The target was a globin from Sandarakinorhabdus sp., possibly one domain of a larger protein. Its site combined hydrophobic and aromatic patches with charged residues, spread over helices and adjoining loops.

Target sequence: MTHRDALEASLELAIARNGDPQPAIYARLFALHPAMEAEFWRDTSGRIRGEMLARSFEMLPDLAAPHAPDGGQEIQGWGGAFLSTEAVTHEAYGIPRRVFADFLPIVAAVIRDSCGAGFTPAMAAAWNTVLARGLAVLAGLPMR

Starting minibinder (76 residues): RSRFFFFLFYRGSSVSKEQYEQLAKLDPEERRALVDEWAAEFREELEGDDEFSPEEVEFLIDVFRIHREYALYLLQ

This is the structural model for those sequences.
Amino acid sequence: MTHRDALEASLELAIARNGDPQPAIYARLFALHPAMEAEFWRDTSGRIRGEMLARSFEMLPDLAAPHAPDGGQEIQGWGGAFLSTEAVTHEAYGIPRRVFADFLPIVAAVIRDSCGAGFTPAMAAAWNTVLARGLAVLAGLPMR
Amino acid sequence: RSRFFFFLFYRGSSVSKEQYEQLAKLDPEERRALVDEWAAEFREELEGDDEFSPEEVEFLIDVFRIHREYALYLLQ
Repeated sequence: MTHRDALEASLELAIARNGDPQPAIYARLFALHPAMEAEFWRDTSGRIRGEMLARSFEMLPDLAAPHAPDGGQEIQGWGGAFLSTEAVTHEAYGIPRRVFADFLPIVAAVIRDSCGAGFTPAMAAAWNTVLARGLAVLAGLPMR
Repeated sequence: RSRFFFFLFYRGSSVSKEQYEQLAKLDPEERRALVDEWAAEFREELEGDDEFSPEEVEFLIDVFRIHREYALYLLQ
């Protein structure tokens, strides 16, 4: 089972057992960063928050997958590029990288908790790999 | 300002996989032209939607462009 397969399986299982993870994810984010909640004043229905989470679920399997063997080239896979562009854009609008970097670990924790006893060692390894890759992408960004 | 912060998460703002792969196949001058074309198309979509005020449209266009400017940087 690849990291991509295990990660996708964890997302499917979490939703099957516990439904939409959005409320739990943003509750943790706002508990960790209370000032962030005011930033969502316009998002009364939660739709925009849902869009960010949906984008993350599209990106995570790509980040988990092996990329082309041309590794010394400057071509990043889309998952890494997505994370880079989102981080830079958030920073441009006042979200420190430290705060931005907390989002995916929170998602991972909620997915693990929602899977419960169904969260396998393969799923844990996949999430650890993806989070480590995400951290490496963020560490490689220009200082600013 | 932070009054439009949540638009950072609007689904049209981020660089899609398809867009990134299209840009990767092009020369730098062609990449710029394609981003300009996409920005014009995105504006038409937003202006056709009565949910967004003119100020919100301008913010979304700015966010759209910042995402793609950095993608162009990554592809250099």

All structures and binding effects described here were computed, not measured in a laboratory. Substitutions always refer to the binder, and the residues they contact belong to the target. The starting design served as the first lead.

## Trial 1

F9K+R11D+D62W altered F9, which lay against target F40, I48, M52 and H90; R11, which engaged target E51 and R55; and binder D62, which grazed target Y93. The variant was predicted to bind far less tightly than the current lead and could not be placed reliably. A charge in a hydrophobic patch and an acid beside target E51 were both plausible causes.

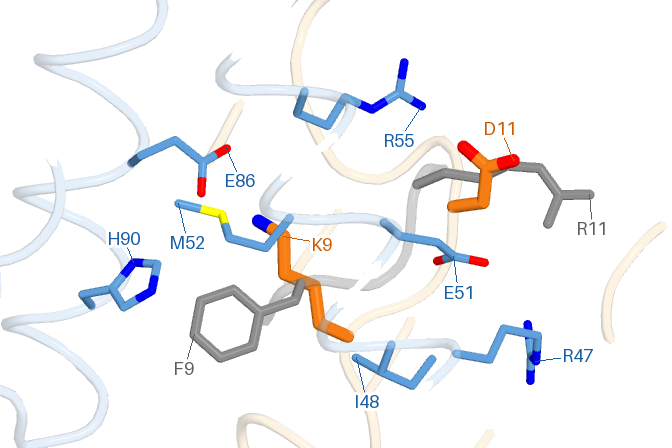
F9K and R11D laid onto the earlier pose near target I48, E51, M52 and R55, with old side chains gray, new ones orange and target residues blue. These views use one predicted model apiece and draw its polar contacts as dashes; the text counts only contacts that most of the models share.

## Trial 2

K17S shortened a helix 2 lysine that paired with target D62 and rested on W78. On its own, it appeared to disfavor predicted binding. Serine still touched W78 but lost the salt bridge, the likely cause.

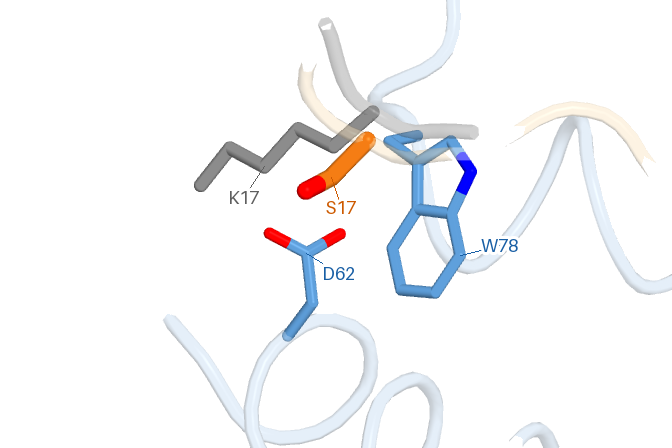
K17S beside target D62 and W78.

## Trial 3

S2A+E51P+E56T changed S2, which skimmed target E39 and W41, and binder E51 and E56, which formed salt bridges with target R47 and R42, respectively. The interface was predicted to become much weaker, and no dependable pose emerged. Removing both acids may have been responsible, though proline could also have distorted the loop.

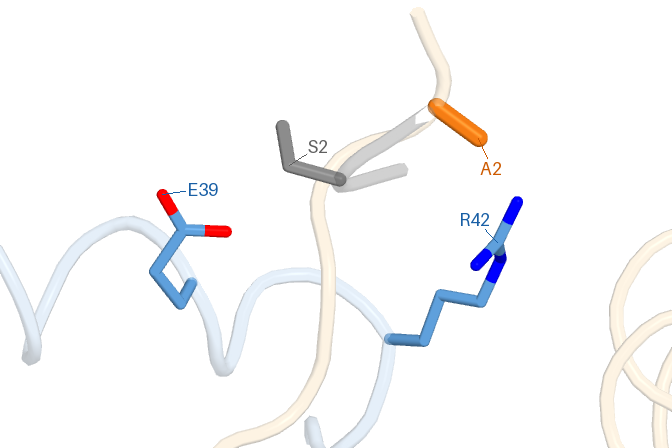
S2A near target E39 and R42.

## Trial 4

R3K+K17R+Y20K+D62L replaced R3, whose backbone bonded to target W41; K17, the partner of target D62; Y20, which lay on target W78 and A81; and peripheral binder D62. The variant was predicted to bind far less tightly, with its position unresolved. Losing the Y20 ring was one possible reason among the four changes.

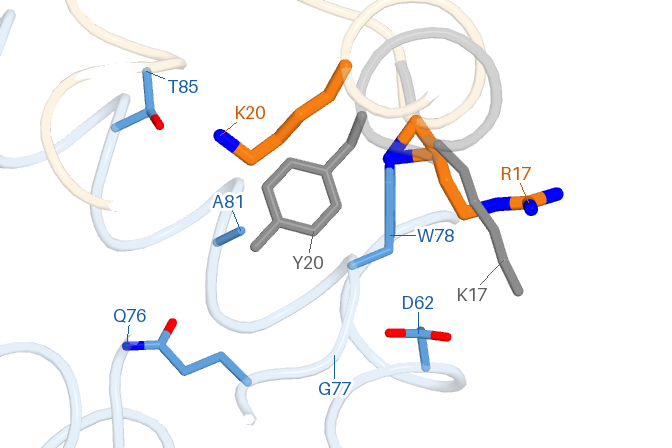
Y20K and K17R near target D62, W78 and A81.

## Trial 5

F5W+F9W+Y10K+D62S changed F5, which touched target M36, E39, F40 and I95; neighboring F9; Y10, which touched target I48; and binder D62. Together, they appeared to disfavor computed binding. W5 shifted toward M52 and H90, W9 kept only I48 and M52, and K10 sat near positively charged R47. The salt bridges to target R42 and R47 disappeared. Excess bulk and charge repulsion may both have contributed.

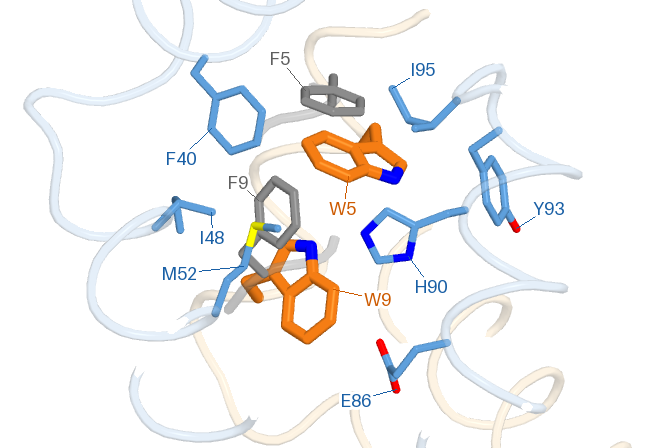
F5W and F9W among target F40, I48, M52, H90 and I95.

## Trial 6

F59Y added a hydroxyl to a helix 4 ring resting on target Y93. The modelled interface became neither stronger nor weaker. Tyrosine kept that contact, suggesting that either ring served, although some polar contacts with target R47 and R55 were lost elsewhere.

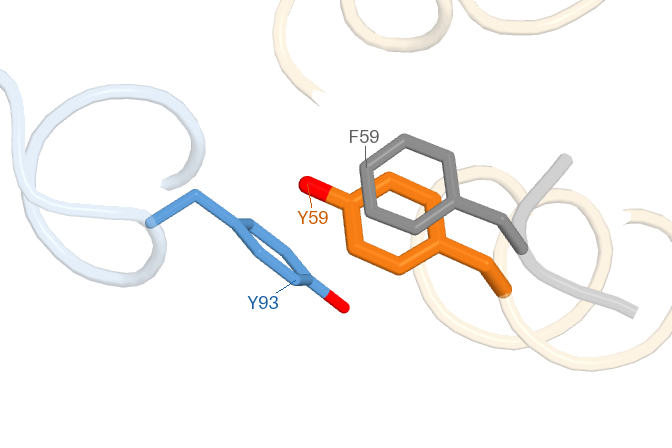
F59Y beside target Y93.

## Trial 7

F5L+V15W+D62E+L74M altered F5 in the hydrophobic patch; V15, whose backbone bonded to target W78; binder D62; and L74, which touched target A81. The variant was predicted to bind less tightly. W15 spread over W78, A81 and F82, but L5 lost M36 and I95, M74 left A81, and binder F9 lost target F40. Thinner packing around helix 1 may have outweighed the added tryptophan contacts.

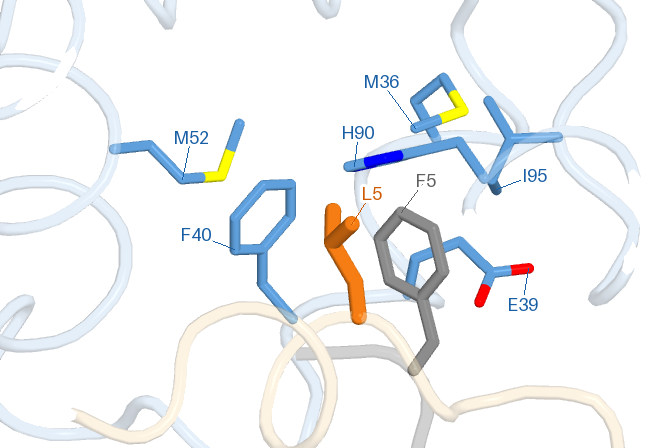
F5L near target M36, E39, F40 and I95.

## Trial 8

S2E+L8F+F9L changed marginal S2; L8, which lay against target H90 and Y93; and F9, which spanned F40, I48, M52 and H90. The combination appeared to disfavor modelled binding. The pose shifted, F8 exchanged Y93 for M52, and L9 retained only M52. Moving the ring one position apparently did not replace the broad packing of F9.

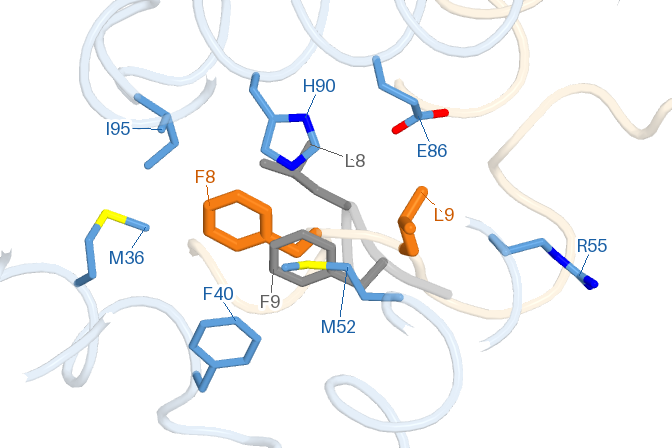
L8F and F9L near target F40, M52 and H90.

## Trial 9

R11Q neutralized a loop residue that formed a salt bridge with target E51 but also lay near R47. Predicted interface strength stayed about the same. Glutamine kept the backbone hydrogen bond to target E51 and lay against R55. Relief of repulsion may have offset the lost salt bridge.

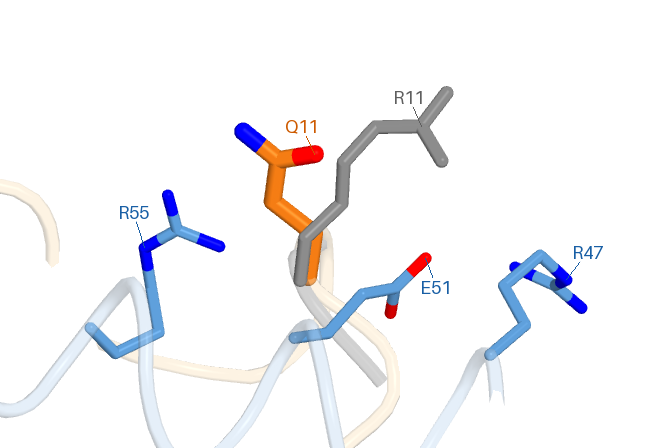
R11Q among target R47, E51 and R55.

## Trial 10

H67R replaced a helix 4 histidine that touched target T85, E86 and T89 and hydrogen-bonded to E86. The variant was predicted to bind far more tightly and became the current lead. Arginine formed a salt bridge with E86 and a hydrogen bond with T89, while binder L8, S14 and V15 gained contacts on the same target helix. Its reach and positive charge probably suited this acidic, hydroxyl-rich surface.

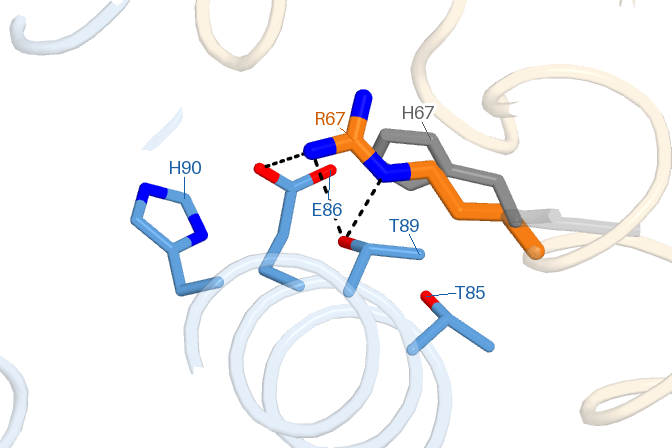
H67R beside target T85, E86 and T89.

## Trial 11

E69G+Y70E+A71L changed three helix 4 residues: E69 had no steady partner, Y70 covered target S84, T85, V88, L141 and P142, and A71 grazed T85. Together, they appeared to disfavor predicted binding. E70 retained only T85 and V88, and L71 made marginal contacts. The reduced packing may have mattered, and glycine may have destabilized the helix.

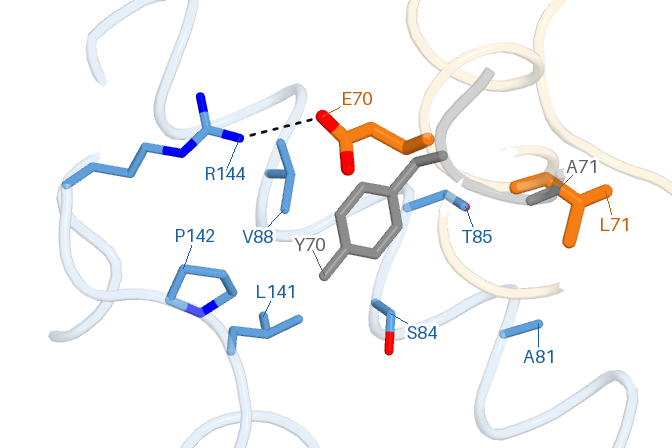
Y70E and A71L near target T85, V88, L141 and R144.

## Trial 12

F7L+V63A+Y70E+A71L combined the same substitutions at 70 and 71 with changes to F7, which skimmed target R42, and V63, which rested on target Y93. The interface was predicted to become stronger, and this variant became the current lead. E70 now formed a salt bridge with target R144, and binder F9 gained Y26 and R49 while losing H90. L7 and A63 made only light contacts. Y70E+A71L was therefore not harmful in every context. The difference from trial 11 could have come from retaining E69, adding F7L+V63A, or both.

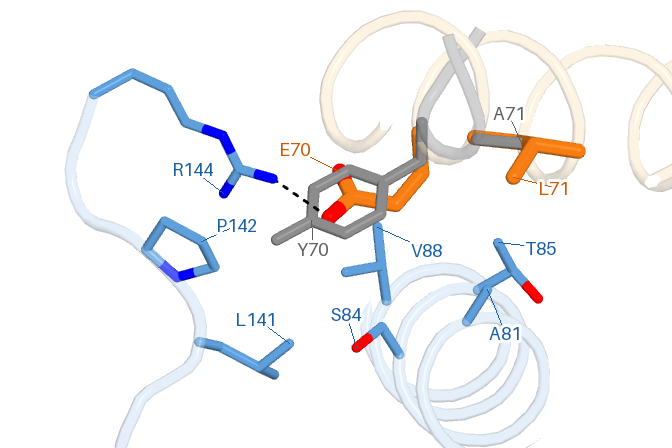
Y70E and A71L with target T85, V88 and R144.

## Trial 13

A24K+E56D+R68F changed A24 and R68, neither in steady contact, and E56, which paired with target R42. The variant was predicted to bind more tightly and became the current lead. K24 formed a new salt bridge with target E74, D56 preserved the one with R42, and F68 remained off the interface. The added charge pair was a plausible explanation, but it was not tested alone.

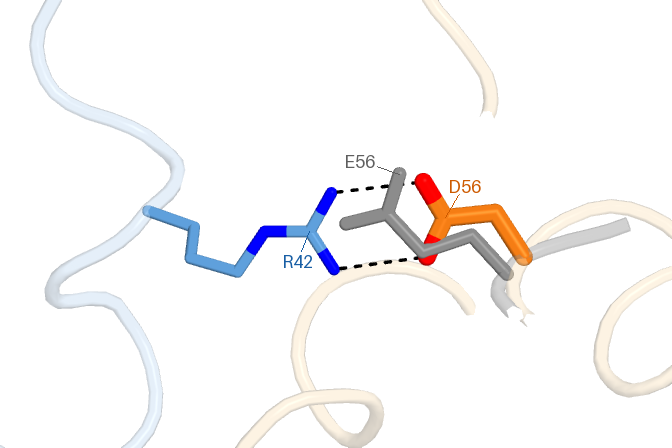
E56D beside target R42.

## Trial 14

L75I altered a helix 4 residue with no steady target partner. By itself, it appeared neutral for predicted binding. Isoleucine only brushed target Q73, probably too lightly to matter.

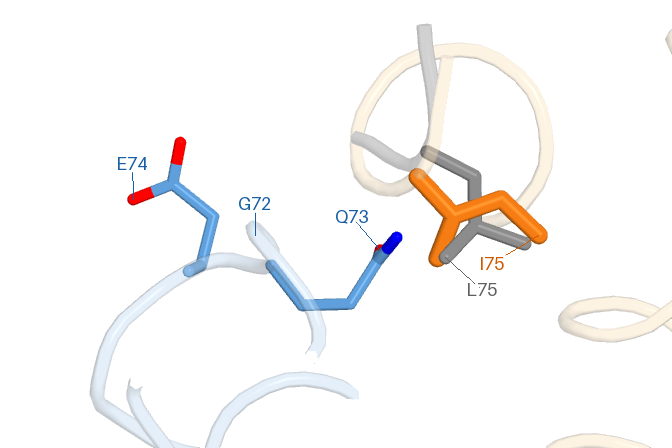
L75I near target G72, Q73 and E74.

## Trial 15

Y73E replaced a binder tyrosine that made no lasting target contact. The computed interface was about as strong as before. Glutamate also found no partner, consistent with a position outside the site.

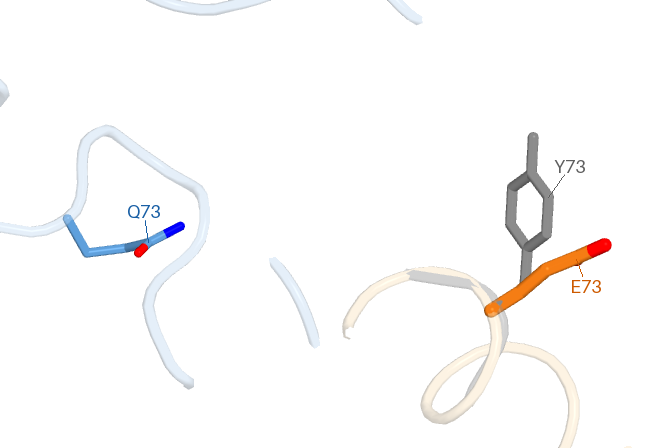
Y73E near target Q73.

## Trial 16

F5A+F6Y+S14P+I66V changed F5, on target E39, F40 and I95; F6, on F40, R42, D43 and I48; S14, hydrogen-bonded to R55; and I66, on T89 and Y93. The variant was predicted to bind less tightly. Binder positions 5, 6 and 9 all lost target F40, V66 lost Y93, and P14 traded its hydrogen bond for packing. Uncovering F40 was a likely contributor.

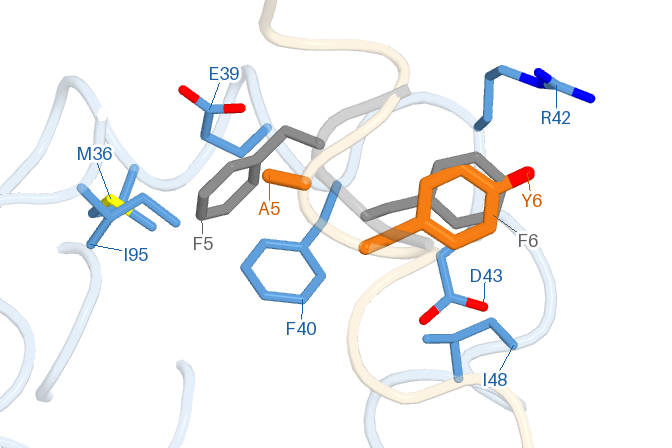
F6Y and F5A near target E39, F40, I48 and I95.

## Final design

The best design came from trial 13 and carried F7L+A24K+E56D+V63A+H67R+R68F+Y70E+A71L. It was predicted to bind far more tightly than the starting design, with a confidently modelled interface.

Final sequence: RSRFFFLLFYRGSSVSKEQYEQLKKLDPEERRALVDEWAAEFREELEGDDEFSPEDVEFLIDAFRIRFEELLYLLQ

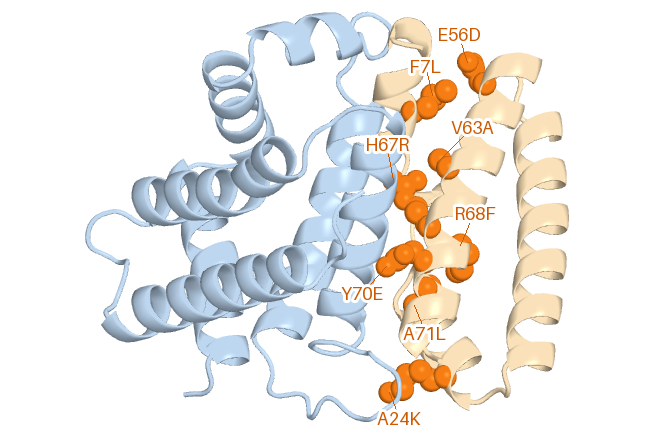
The final complex, with the target pale blue, the binder pale orange and side chains differing from the start as orange spheres.

## What the predictions favored

The predictions favored binder phenylalanines at 5, 6 and 9 over the patch around target F40 and I48. Every variant altering F5 or F9 fared worse, although each carried other substitutions. The leads also kept L8, F59 and I66 against target Y93, and Y20 against target W78 and A81. Tyrosine served equally well at binder position 59.

Around this packing, the predictions favored complementary charges. Single substitutions supported binder R67 opposite target E86 and binder K17 opposite target D62. Less directly supported were binder K24 with target E74, binder E70 with target R144, and acids at binder 51 and 56 facing target R47 and R42. Binder position 11 tolerated glutamine, and changes at 73 and 75 mattered little.

The results argued against shrinking, enlarging or charging the helix 1 phenylalanines, removing the Y20 ring, or stripping the acids that faced the target's arginines, though these cautions all rested on combined substitutions.